# Mutations in a minibinder against an ArsR family regulator

The target was a bacterial transcriptional regulator of the ArsR family. Its binding site comprised helical surfaces, adjoining loops and neighbouring strands, which an 89-residue minibinder met with its second and third helices. All structures and binding effects described here were computed, not measured.

Target sequence: MHRPDEITRICRALAVETRMRILGHLRGGALCVGALAARLNVTQSAVSQHLRILRDAGLVSPDRRGYFIHYRLNEKALLDCAEVFRRKLLGFAKSAHNDATEKGGEKPCARRKASARSRRI

Starting binder sequence: MSERLRRFREVRDALARFIERQKASGASPEALQLARKAMGLLESIIDRLETGSDPEENIRYFRDIVRRLRAAVPDAADDEFFRLARRAV

Each step mutated the working design, the best binder up to that point, and was compared with it.

## 1. K37W

Binder K37 packed against target A37 and A38 and hydrogen-bonded to N41. Introducing K37W gave a decline in predicted binding. The variant had no reliable pose, so the cause remained unclear, and the starting design was retained.

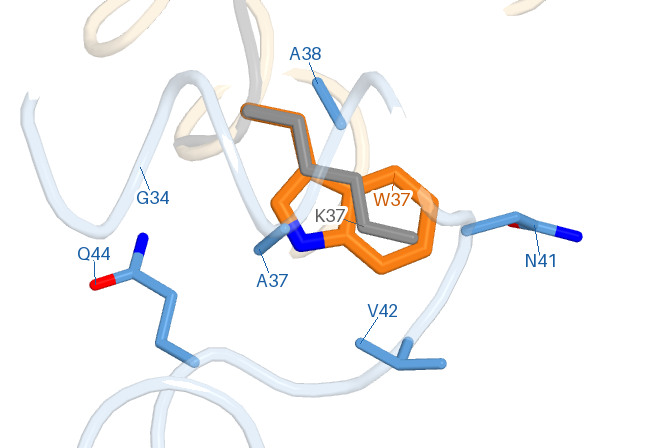
K37W overlaid on the earlier pose near target A37, A38 and N41, with the old side chain gray, the new one orange and target residues blue. In every panel, a dashed line is a polar contact in that particular model; the text goes by what most predictions agree on, which may be fewer bonds.

## 2. T51R

Binder T51 only grazed target R65. Owing to T51R, the modelled complex weakened. Its geometry was uncertain, but a positive charge beside R65 may have been repelled. T51 stayed.

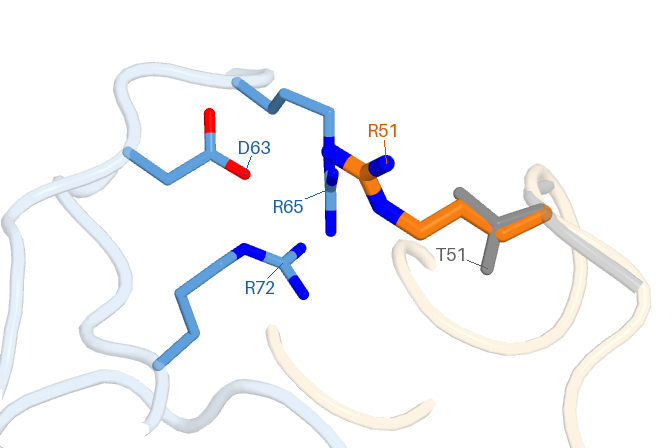
T51R overlaid on the earlier pose near target D63, R65 and R72.

## 3. M39W

Binder M39 rested against target F68. Per the model, binding after M39W moved downward. No dependable placement emerged; the rigid indole may have fitted less readily than flexible methionine. The mutation was discarded.

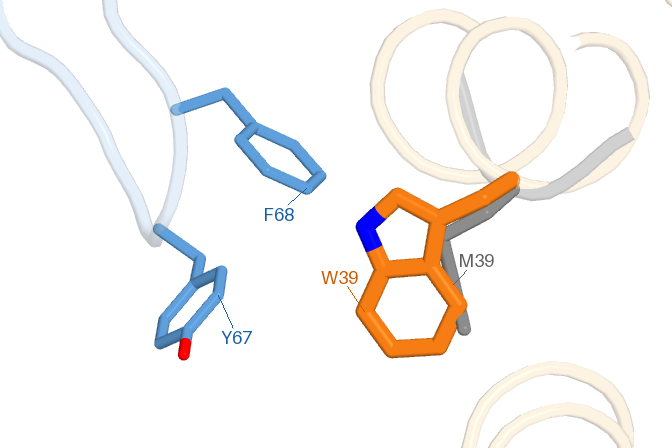
M39W overlaid on the earlier pose beside target Y67 and F68.

## 4. D47P+E57I

Binder D47 formed a salt bridge with target R65 and touched H70, while binder E57 formed one with target R39. The binder was changed by D47P+E57I, and predicted impairment followed. The pose was unresolved. Proline may have disrupted helix 2, and neither replacement could form a salt bridge. Both were dropped.

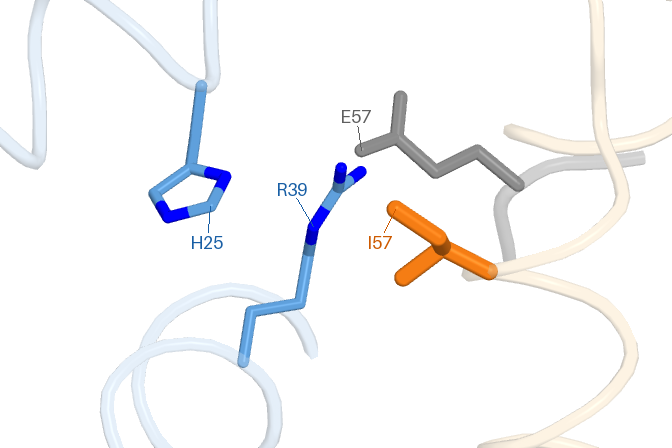
E57I with target H25 and R39.

## 5. N58Y

Binder N58 hydrogen-bonded to target R39. Predicted binding strength for N58Y was lower than for the working design. The variant could not be placed reliably, but tyrosine was plausibly too long to preserve that bond. N58 remained.

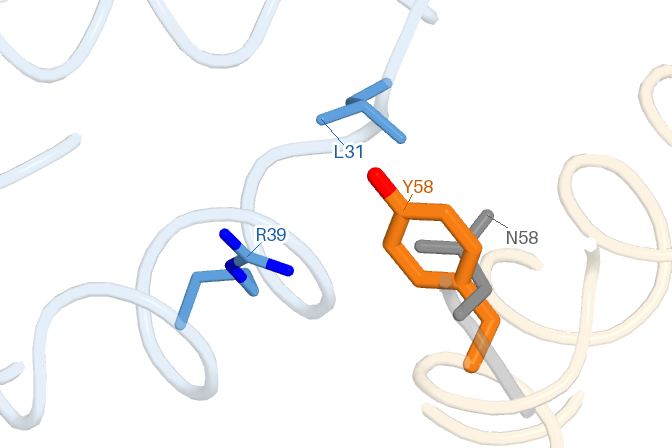
N58Y with target L31 and R39.

## 6. D47L+R48T+E57D+Y61W

Binder D47 paired with target R65, binder R48 hydrogen-bonded to the target backbone at G29 and A30, and binder E57 and Y61 lay against target R39. The D47L+R48T+E57D+Y61W variant looked like a worse binder in the model. With no trustworthy pose, the loss could not be traced to one mutation, and none was kept.

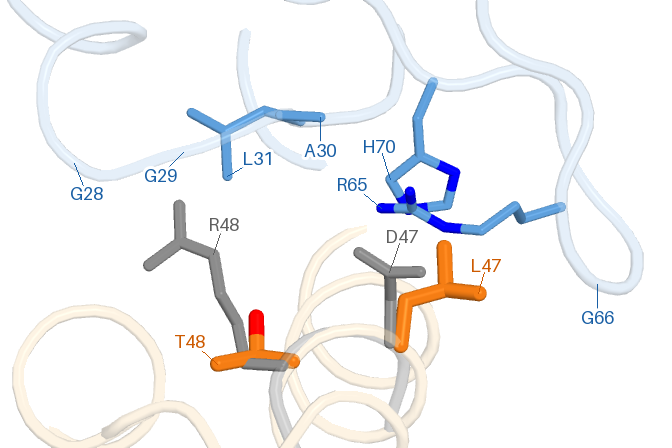
R48T and D47L overlaid on the earlier pose near target G29, A30, R65 and H70.

## 7. R48N+T51G

Binder R48 gripped the target's G29–A30 loop, close to the like-charged R39, and binder T51 brushed target R65. Introducing R48N+T51G reduced predicted binding. The arrangement was uncertain: asparagine may have missed the loop, or glycine may have loosened the helix. The pair was rejected.

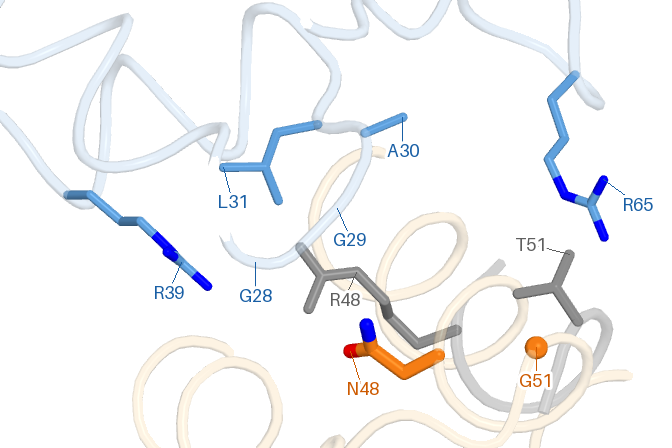
R48N and T51G with target G29, A30, R39 and R65.

## 8. R36S+L41R+D47Y+Y61A

Binder R36 skimmed target Q44, and binder L41 packed against target A35 and A38. Binder D47 and Y61 met target R65 and R39, respectively. With R36S+L41R+D47Y+Y61A, the computed complex weakened and was set aside. No firm pose emerged. A charge against the two alanines or the loss of the ring beside R39 could have contributed, though neither was isolated.

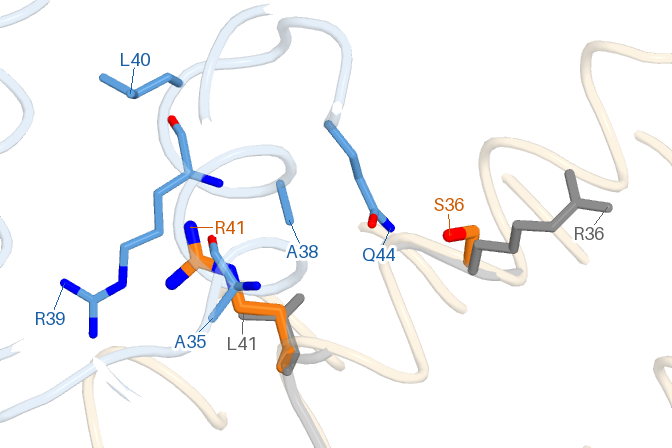
R36S and L41R overlaid on the earlier pose near target A35, A38 and Q44.

## 9. K37L+N58H

Binder K37 and N58 hydrogen-bonded to target N41 and R39, respectively. Per the model, binding after K37L+N58H fell. The variant lacked a reliable pose, although histidine, like tyrosine earlier, may have fitted poorly beside R39. The starting design still stood.

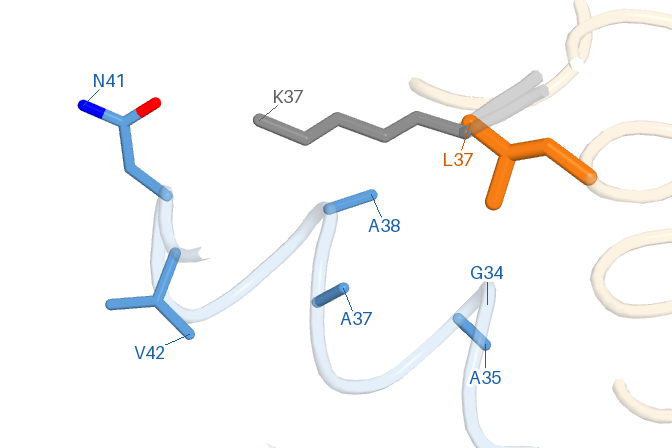
K37L with target A37, A38, N41 and V42.

## 10. Y61F

Binder Y61 packed against target R39. The binder was changed by Y61F, and predicted binding was enhanced. F61 kept that packing, while binder K37 lost its hydrogen bond to target N41. These contacts did not explain the gain, but suggested that the ring sufficed without its hydroxyl. Y61F entered the working design.

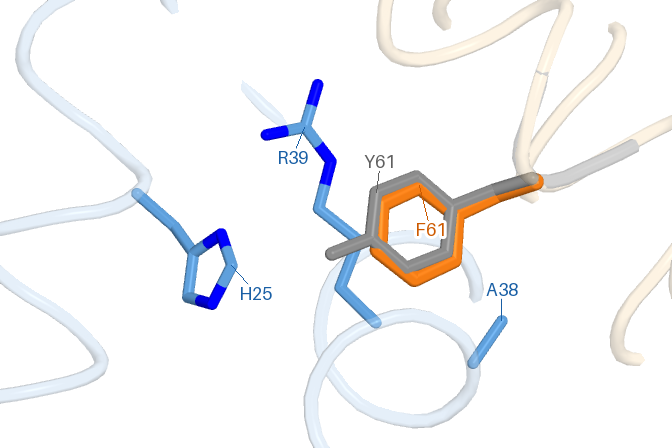
Y61F with target H25, A38 and R39.

## 11. K37W+D47Y

Binder K37 lay against target A37 and A38, while binder D47 touched target H70 and formed a salt bridge with R65. Computed binding strength for K37W+D47Y was higher than for the working design, and both mutations were carried forward.

W37 covered target A37, A38, N41 and V42 and hydrogen-bonded to the V42 backbone. Y47 exchanged the salt bridge for a hydrogen bond to target D63 and packed against A30 and H70. Both rings thus offered broad surfaces along with a polar group. However, K37W had lowered predicted binding alone, and D47Y had appeared in an unfavorable combination, so the gain probably depended on their pairing, on F61, or on both.

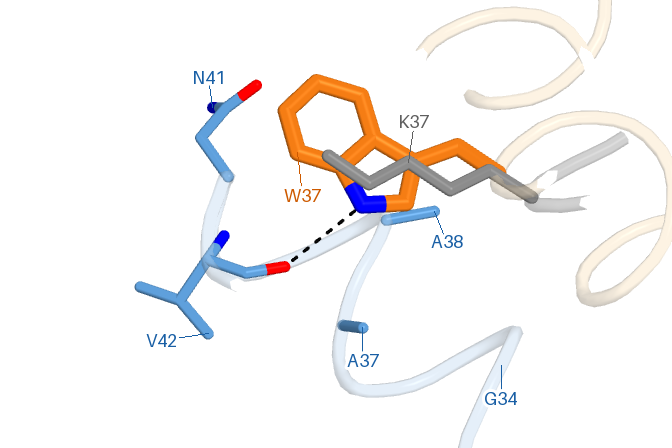
K37W with target A37, A38, N41 and V42.

## 12. W37Y

Binder W37 spanned target A37, A38, N41 and V42. The W37Y variant looked like neither a better nor a worse binder in the model. Y37 lost packing against V42 but kept the backbone hydrogen bond, and binder Y47 gained packing against target D63. Either hydrogen-bonding aromatic apparently served here. W37 was retained.

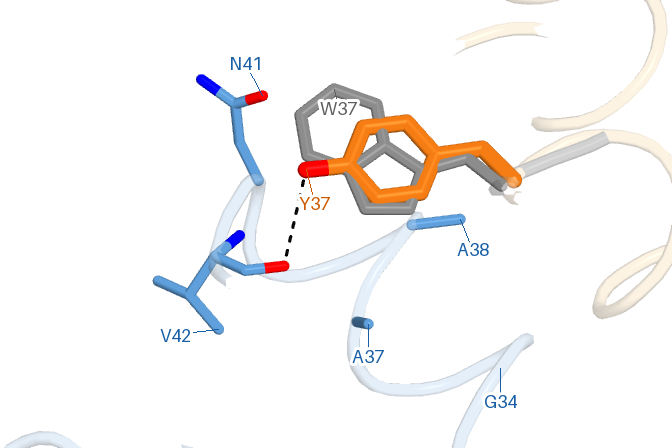
W37Y with target A37, A38, N41 and V42.

## 13. R36Y

Binder R36 made only glancing contact with target Q44. Introducing R36Y gave essentially no shift in predicted binding. Tyrosine was just as marginal, suggesting that this position contributed little. The working design was unchanged.

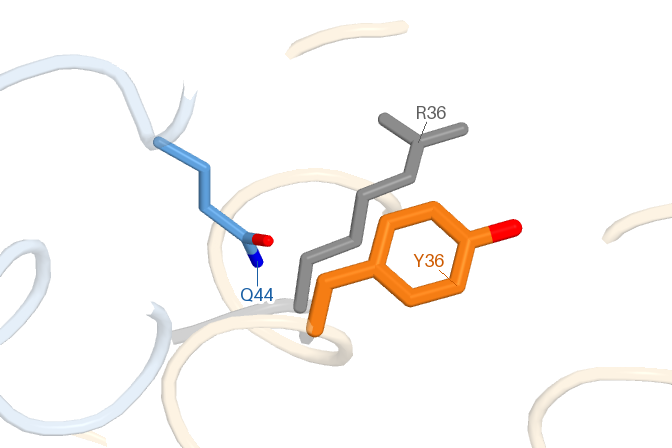
R36Y beside target Q44.

## 14. W37I+G40Y+L41F+Y47S

Binder W37 and Y47 provided packing and hydrogen bonds, binder G40 lay close to target C32, G34 and A35, and binder L41 rested on target A35 and A38. Owing to W37I+G40Y+L41F+Y47S, the modelled complex weakened sharply. No credible pose remained. The mutations removed two interface rings and added bulk where the helix approached the target closely, either of which could have hurt. All were discarded.

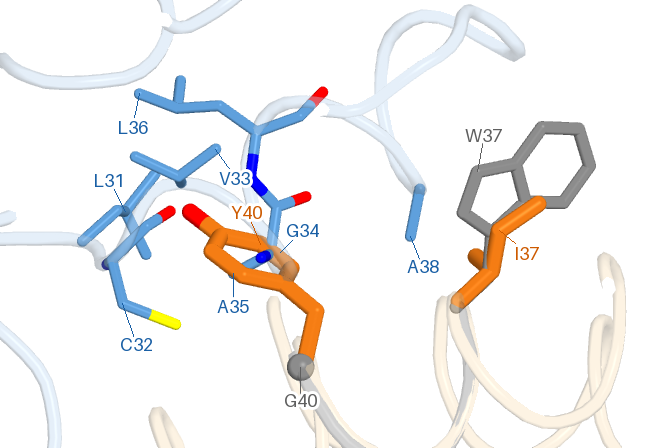
G40Y and W37I overlaid on the earlier pose near target C32, G34, A35 and A38.

## 15. E43A

Binder E43 packed against target F68. Per the model, binding after E43A moved upward. A43 kept the contact, and binder Y47 gained packing against target D63. A small, helix-favoring nonpolar residue probably suited the phenyl ring better than a carboxylate did. E43A joined the working design.

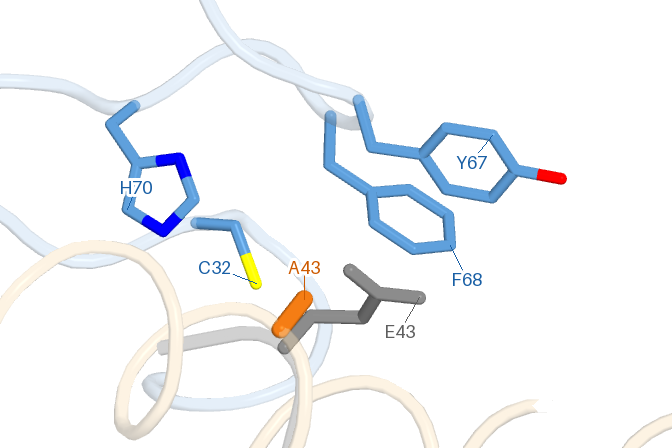
E43A with target C32, Y67, F68 and H70.

## 16. Y47H+E57D+N58W+F61W

Binder Y47 now hydrogen-bonded to target D63 and R72, while binder E57, N58 and F61 surrounded target R39. The binder was changed by Y47H+E57D+N58W+F61W, and severe impairment was predicted. The pose was indeterminate. Shorter side chains at 47 and 57 may have fallen short of their partners, and two tryptophans may have crowded R39. None was adopted.

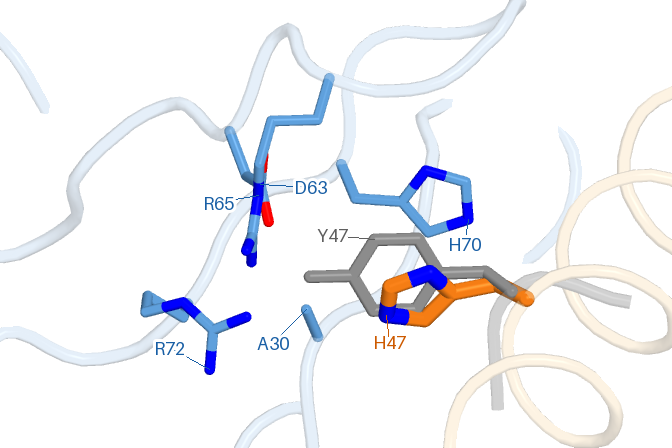
Y47H with target A30, D63, H70 and R72.

## 17. M1P+L5E+R36G+R48H

Binder M1 and L5 had no stable target contact, and binder R36 grazed target Q44. Binder R48 hydrogen-bonded to the target backbone at G28, G29 and A30, near R39. Predicted binding strength for M1P+L5E+R36G+R48H was higher than for the working design, and all four were kept.

P1 and E5 stayed off the interface, and G36 remained peripheral. H48 bonded only to the A30 backbone, and binder M39 lost contact with target F68. Relief of repulsion with target R39 was a possible explanation, but no mutation was isolated, and earlier combinations containing R48T or R48N had fared worse.

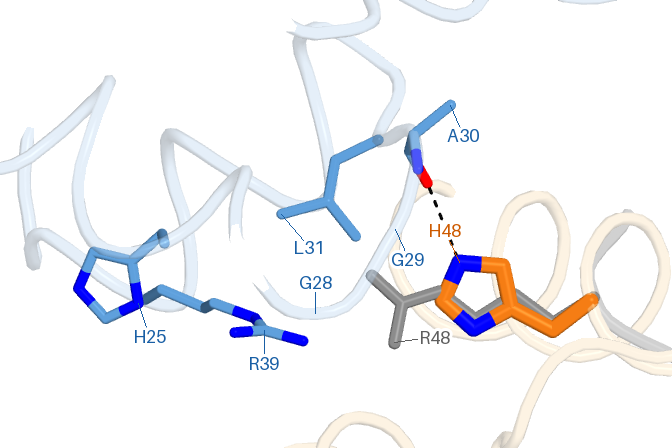
R48H with target G28, G29, A30 and R39.

## The resulting design

The best design carried M1P+L5E+R36G+K37W+E43A+D47Y+R48H+Y61F. It was predicted to bind far better than the starting design, with a confidently modelled interface.

Final binder sequence: PSERERRFREVRDALARFIERQKASGASPEALQLAGWAMGLLASIIYHLETGSDPEENIRFFRDIVRRLRAAVPDAADDEFFRLARRAV

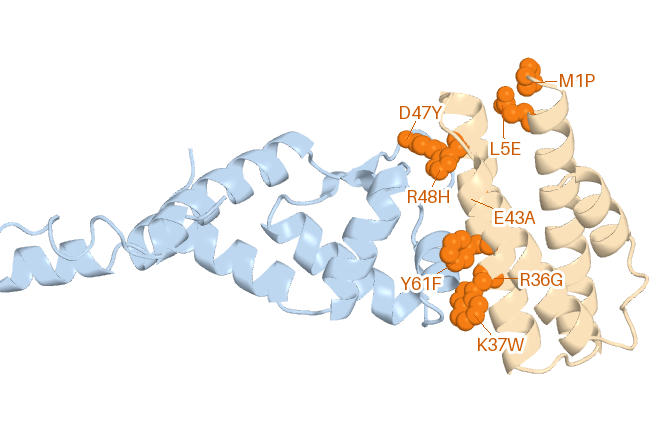
The final complex, with the target pale blue, the binder pale orange and side chains that differ from the start as orange spheres.

## What the predictions favored

On binder helix 2, the predictions favored hydrogen-bonding aromatics in combination: tryptophan or tyrosine at 37 for the target's A37–V42 surface, and tyrosine at 47 for target A30, D63, H70 and R72. Between them, binder G40 left room for close approach, L41 covered target A35 and A38, and A43 offered a small nonpolar face to target F68. Binder S44 hydrogen-bonded to target H70 and the C32 backbone, and binder H48 to the A30 backbone.

On helix 3, the favored designs held target R39 with an acid (E57), a compact polar group (N58) and a phenyl ring (F61). Binder R68 added a hydrogen bond to target N41.

The predictions disfavored tryptophan at binder position 39, arginine at 51 and tyrosine at 58. Proline within helix 2, bulk at 40, charge or bulk at 41, and replacing E57 also appeared best avoided, although these were tested only in combinations.